Substitutions in a minibinder against a MarR-type helix-turn-helix protein

Target, an HTH marR-type domain-containing protein: MEETPARLTAKPSWLLTQLAVHAHRLSSDGFGEMGARGYHFRILAALDEFGAASQAELGRRCNMDRSDVVAAINELAEQGFVERTPDPDDRRRNMVTLTEAGDRQLRRIDQALDQVQDDLLGPLPAEDRQTLTRLLARLLTHHQRGEHRQPTTRAGRASSLPRSTRSTGGTASGRRMQQ

Starting minibinder, 65 residues: MSEYEEFVRVSVEGYADQLYTKQMLEILKEGVANGLYDLIKETLERQEDEYIRKKYLALLEKVAQ

Structure prediction before any mutation:
């Protein structure tokens, strides 16, 4: 930071881009230590919070296409973390439920992710962490509303959040991009 | 390596671990346009999960065409 131009460090978008590298790496390491994947956590968390769900509902809640949800549920079922049962209202589909082992795995992963937050946010006291989380959630909600204004289809338009020009523009102006 | 190259590599790893395909498509497009095809391919080839590895290598080739 001391050698980085102040015009960059004063831009929250630049700071977010730099911090995203650390967040991705710490999260990947945390999931790897648990023998887990982030999409496993999302599915288990959705089942815990909202209860039994169809694969289509999980796809929507977890932002996963149908083939990805099917593959993930197969993996989780093989590990004993979820079960499929026939939907009583539509016998051609299954409802997915969290098992007791799945609940324990969810809690293990959640604790590992809490450690990731401690590592990422280490210098911040609790009040600042709470404020940061609240502000980020507010900004995320704002940008997600922009995505829903007039969507064509999910396949037709890229999200504006994690792939913004700020990740390339900020790096290119202040750093060498070429090898 | 550059900060941009590290950002791309770590983002590809993270999106793969999460199955965030929309975000993956965008970072692949950007990375290929900036000459990072080999870096991205090597990163995806290290993915242990065969389903994820095959899916995103195919997506990479589609983007590179």
């Amino acid at each position: 930071m001391e050698e980085t131009p102040a015009r960059l460090t004063a831009k929250p978008s630049w700071l977010l881009t730099q911090l995203a590298v650390h967040a991705h790496r710490l999260s990947s390491d945390g999931f790897g230590e648990m023998g887990a994947r982030g999409y496993h956590f999302r599915i288990l968390a959705a089942l815990d919070e909202f209860g039994a769900a169809s694969q289509a509902e999980l796809g929507r809640r977890c932002n996963m296409d149908r083939s990805d949800v099917v593959a993930a549920i197969n993996e989780l079922a093989e590990q004993g973390f979820v079960e499929r049962t026939p939907d009583p209202d539509d016998r051609r589909r299954n409802m997915v439920t969290l098992t007791e082992a799945g609940d324990r795995q969810l809690r293990r992963i959640d604790q590992a992710l809490d450690q990731v937050q401690d590592d990422l946010l280490g210098p911040l006291p609790a009040e600042d962490r709470q404020t940061l989380t609240r502000l980020l959630a507010r900004l995320l909600t704002h940008h997600q509303r922009g995505e829903h204004r007039q969507p064509t289809t999910r396949a037709g338009r890229a999200s504006s959040l994690p792939r913004s020009t700020r990740s390339t523009g900020g790096t290119a102006s202040g750093r060498r991009m070429q090898q | 390596m550059s900060e941009y190259e590290e950002f791309v590599r770590v983002s590809v790893e993270g999106y793969a671990d999460q199955l965030y395909t929309k975000q993956m498509l965008e970072i692949l497009k950007e990375g290929v346009a900036n000459g990072l095809y080999d870096l991205i391919k090597e990163t995806l080839e290290r993915q242990e999960d065969e389903y994820i590895r095959k899916k995103y290598l195919a997506l990479l080739e589609k983007v590179a065409q």

The binder's first helix lay along target Val21, His24, Arg25 and Ser28 and reached Gly38 and Arg42. The following loop and the fourth helix met target Tyr39 and the stretch from Met64 to Ala71. Nothing was measured in the laboratory: all structures were computed, and each effect was judged from the predicted interface. Each step modified the incumbent, the best design up to that point.

Step 1. L19I+D49W changed two loop residues. Leu19 rested against target Tyr39, Met64 and Asp68, while Asp49 formed a salt bridge with target Arg37 and lay near the like-charged Glu75. The pair was predicted to render the binder neither more nor less potent. Ile19 kept leucine's partners, and Trp49 lay against Tyr39, Ala71 and Glu75 in a shifted pose. The new packing may have offset the lost salt bridge. The starting design remained the incumbent.

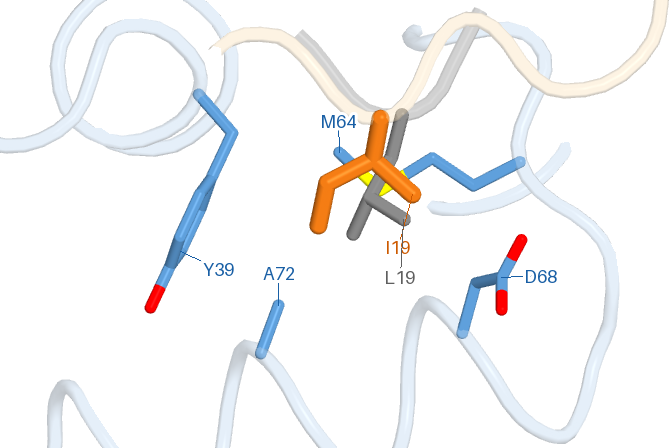
L19I beside target Tyr39, Met64, Asp68 and Ala72, with the old side chain gray, the new one orange and target residues blue. Only one of the repeated predictions is pictured each time, with dashes for its possible hydrogen bonds; the discussion ignores those that don't recur across predictions.

Step 2. K55R replaced a fourth-helix lysine that formed salt bridges with target Asp65 and Asp68. By prediction, it probably made no difference to binding and was not kept. Arg55 preserved the bridges and leaned on Asp68 as the pose shifted, suggesting that either positive side chain suited this acidic patch.

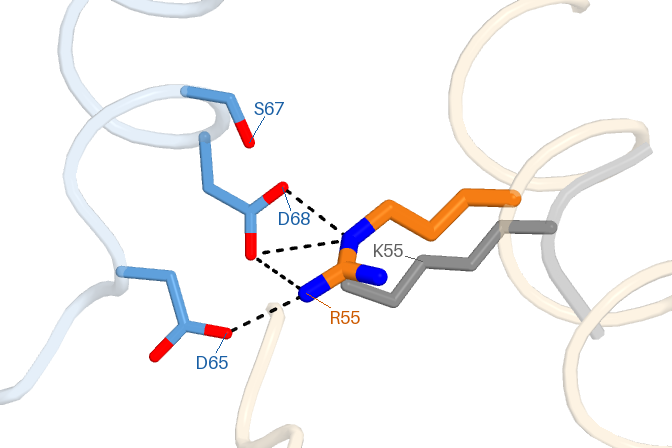
K55R with target Asp65, Ser67 and Asp68.

Step 3. Y4R+E26M altered the first and second helices, where Tyr4 grazed target Met177 and Glu26 rested on target Ala158. The variant was expected to bind about as tightly as the incumbent and was set aside. The pose moved, and neither new residue held a lasting contact. These touches near the target's C-terminus apparently mattered little.

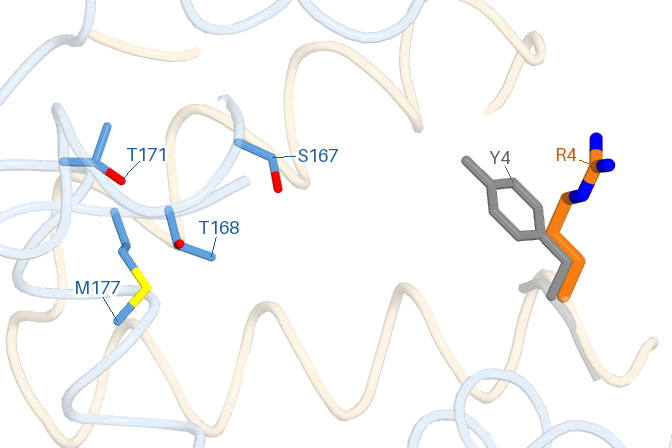
Y4R with target Ser167, Thr168, Thr171 and Met177.

Step 4. E3Q removed a charge from the first helix, where Glu3 only brushed target Gln18. It left predicted potency essentially unchanged and was not adopted. Gln3 found no regular partner, as might be expected at the rim of an interface.

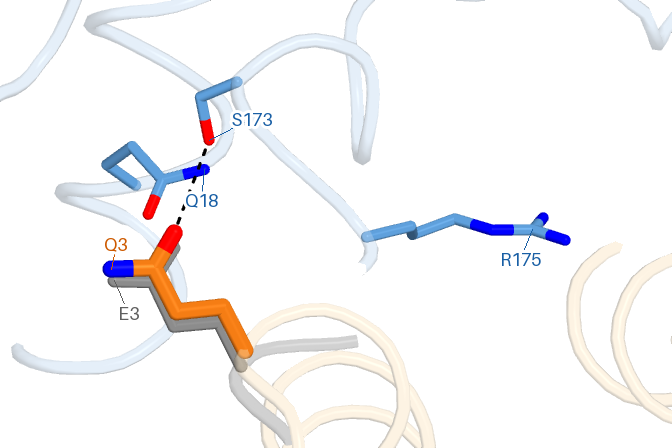
E3Q with target Gln18, Ser173 and Arg175.

Step 5. Q18D+L19Y changed the end of the first helix and the adjoining loop. Binder Gln18 lay against target Gly38 and hydrogen-bonded to Arg42 through both backbone and side chain; Leu19 touched target Tyr39, Met64 and Asp68. The pair greatly impaired predicted binding and was discarded. The model could not place this binder reliably, so no new contacts could be read. Tyrosine may have crowded the leucine site, or aspartate may have fitted poorly, but the effects could not be separated.

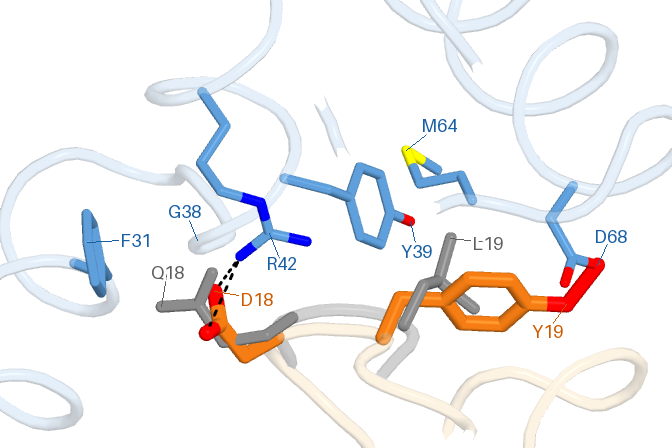
Q18D+L19Y with target Phe31, Gly38, Tyr39, Arg42, Met64 and Asp68.

Step 6. K22R replaced a second-helix lysine that skimmed target Asn63. The variant was computed to bind about as tightly as the incumbent, which stood. In a shifted pose, Arg22 hydrogen-bonded to Asn63 and formed a salt bridge with target Glu147. The contacts did not explain why these additions brought no gain.

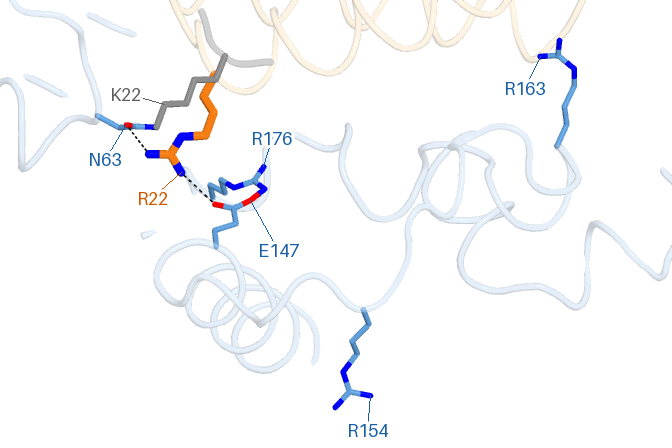
K22R with target Asn63, Glu147, Arg154, Arg163 and Arg176.

Step 7. Y20F removed the hydroxyl from a loop tyrosine lying against target Arg42. It rendered the binder no more or less potent in the model and was not retained. Phe20 still met Arg42, so the ring seemed sufficient. The pose shifted and binder Asp17 gained a salt bridge with target Arg37, without net benefit.

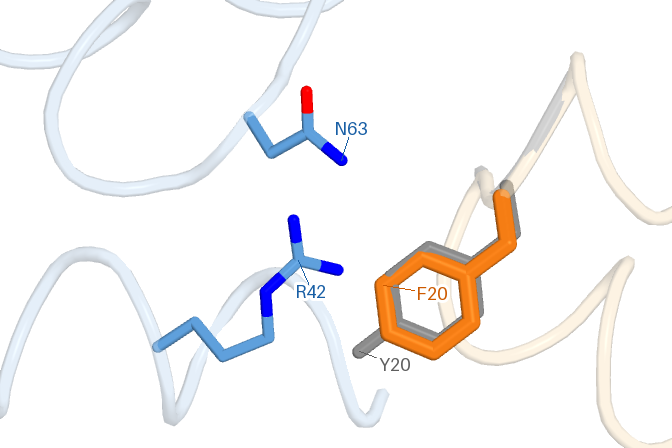
Y20F with target Arg42 and Asn63.

Step 8. E5D+Y51D altered the first and fourth helices. Glu5 had no regular partner, whereas Tyr51 hydrogen-bonded to target Ser67 and Asp68 and rested on Asp68 and Ala71. The pair probably made no difference to predicted binding and was dropped. Neither aspartate engaged the target, but the binder moved, bringing its Tyr20 and Gln23 to target Asn63. This may have compensated for losing the well-connected tyrosine.

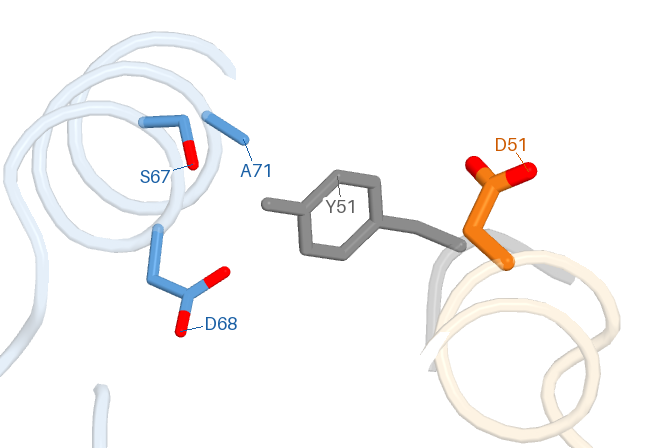
Y51D with target Ser67, Asp68 and Ala71.

Step 9. Q47E put a negative charge on a loop residue that had no lasting target contact. The variant was predicted to bind more tightly and became the incumbent. Glu47 formed a salt bridge with target Arg37. As the pose shifted, binder Asp17 also paired with Arg37, while Asp49 let go of it. The arginine was presumably better served by this arrangement of carboxylates.

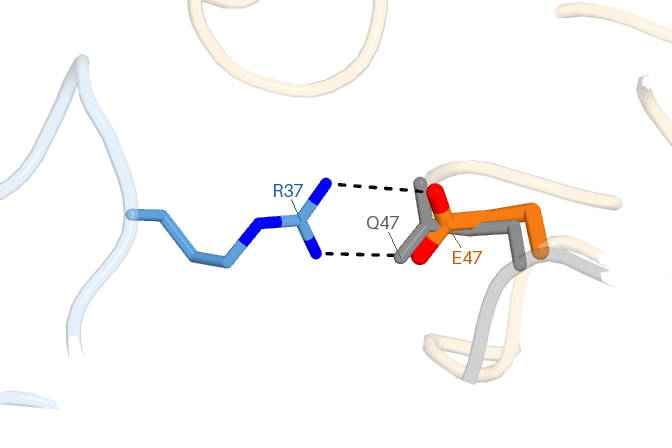
Q47E with target Arg37.

Step 10. G14W+K54E changed Gly14 in the first helix, which scarcely reached target His24 and Ser28, and Lys54 in the fourth, which had no steady partner. The pair rendered the binder more potent by prediction and was carried forward. Trp14 spread across target His24, Ser27 and Phe31, although binder Val10 lost contact with His24 and Glu6 no longer pressed against target Arg25. Glu54 stayed unengaged. Surface buried by the large ring was a plausible cause, but neither substitution was tested alone.

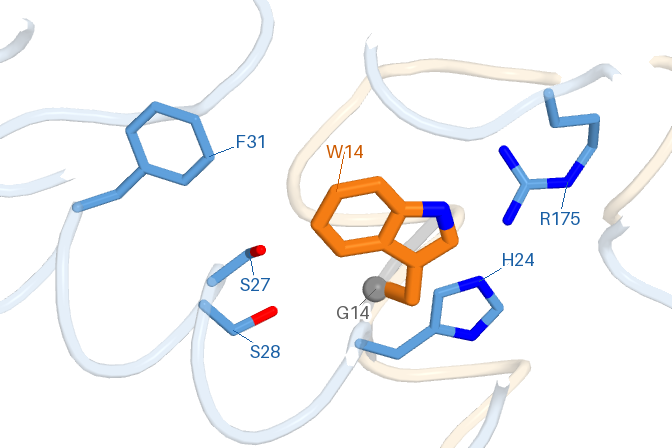
G14W with target His24, Ser27, Ser28, Phe31 and Arg175.

Step 11. Q18V replaced the first-helix glutamine that lay against target Gly38 and hydrogen-bonded to Arg42. It probably impaired binding, according to the model, and was rejected. In a shifted pose, Val18 kept the Gly38 contact and the backbone bond to Arg42 but lost the side-chain bond. That loss, or the poor fit of a beta-branched residue in a helix, could have outweighed the packing gained elsewhere.

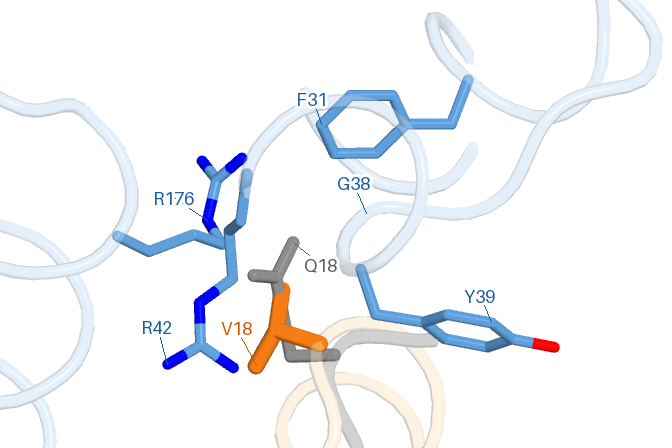
Q18V with target Phe31, Gly38, Tyr39, Arg42 and Arg176.

Step 12. D49N neutralized the loop aspartate, which now lay near target Glu75 without its former salt bridge. The variant was expected to bind more tightly and became the incumbent. The pose adjusted, and Asn49 hydrogen-bonded to Glu75, apparently turning repulsion into attraction. Trp49 had also removed the charge in step 1, without gain, but it came with L19I, made no such bond and sacrificed the Arg37 bridge that Asp49 then held.

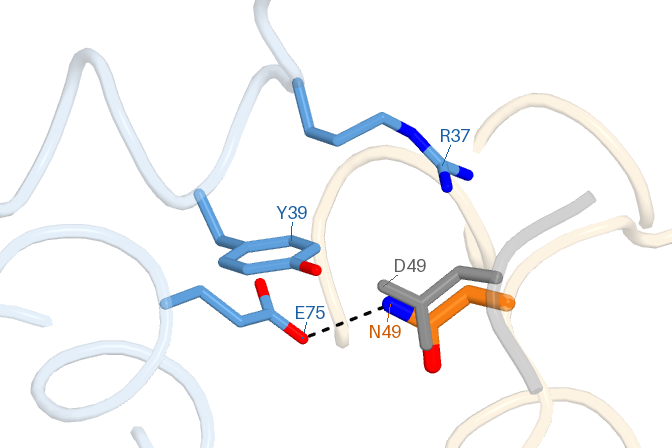
D49N with target Arg37, Tyr39 and Glu75.

Step 13. W14Y+L19G reduced two side chains. In the incumbent's first helix, Trp14 covered target His24, Ser27 and Phe31 and hydrogen-bonded to His24; in the loop, Leu19 met target Tyr39, Met64 and Asp68. The pair rendered the binder less potent in the model and was discarded. The pose shifted, with Tyr14 touching only His24 and Gly19 just grazing Tyr39 and Asn63. Lost packing at either site could have been responsible.

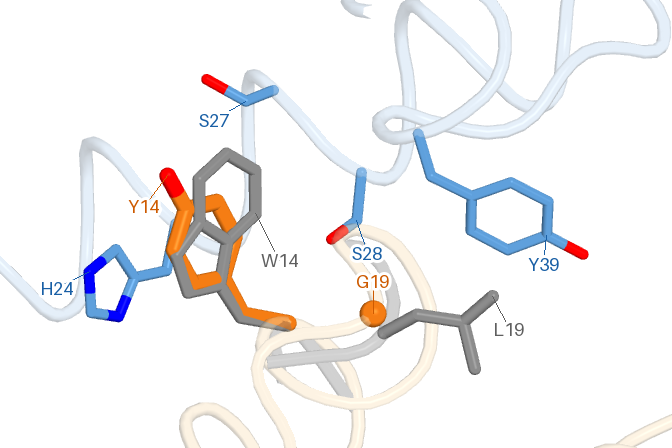
W14Y+L19G with target His24, Ser27, Ser28 and Tyr39, the old binder laid onto the new pose.

Step 14. W14F+L19G replaced the same tryptophan and leucine, this time with a ring lacking any polar group at position 14. The pair probably impaired binding, as computed, and was not kept. In a shifted pose, Phe14 touched only target His24, without a hydrogen bond, and Gly19 hardly reached target Tyr39. Neither smaller ring matched tryptophan's coverage, but since both variants carried L19G, the loss could not be assigned to position 14.

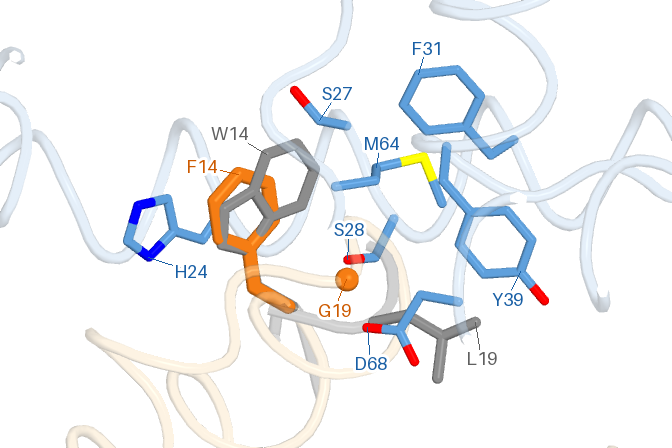
W14F+L19G with target His24, Ser27, Ser28, Phe31, Tyr39, Met64 and Asp68.

Step 15. E47A truncated the loop glutamate that paired with target Arg37. The variant was predicted to bind far less tightly than the incumbent and was rejected. Ala47 made no lasting contact, and no other interaction was noticeably gained or lost, which pointed to the salt bridge. The penalty may have been so large because position 49, now asparagine, could no longer supply a substitute charge.

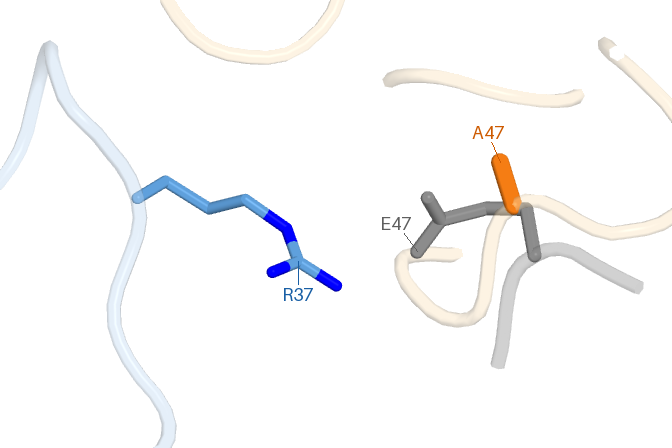
E47A with target Arg37.

The best design was that of step 12, carrying G14W+Q47E+D49N+K54E. It had a confidently modelled interface and was predicted to bind far better than the starting design.

Final sequence: MSEYEEFVRVSVEWYADQLYTKQMLEILKEGVANGLYDLIKETLEREENEYIREKYLALLEKVAQ

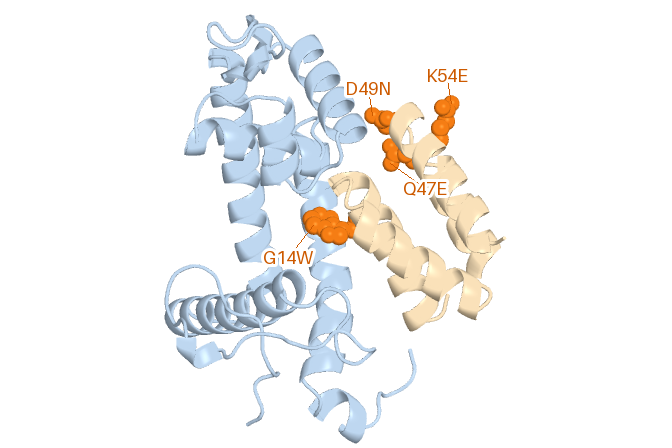
The final complex, with the target pale blue, the binder pale orange and side chains that differ from the start as orange spheres.

For this target, the predictions favor a carboxylate at binder position 47 facing target Arg37, alongside binder Asp17, and a neutral hydrogen-bond donor at 49 facing target Glu75. They favor glutamine at 18, beside target Gly38 and Arg42. Less certainly, because the substitutions came in pairs, they favor tryptophan at 14 over target His24, Ser27 and Phe31, and a medium-sized aliphatic residue at 19 against target Tyr39 and Met64. Either tyrosine or phenylalanine served at 20, and either lysine or arginine at 55, opposite target Asp65 and Asp68. Binder Tyr51 was well connected but appeared replaceable, and contacts near the target's C-terminus counted for little. The predictions argue against alanine at 47, valine at 18, an unpaired negative charge near target Glu75, shrinking 14 and 19 together, and combining aspartate at 18 with tyrosine at 19.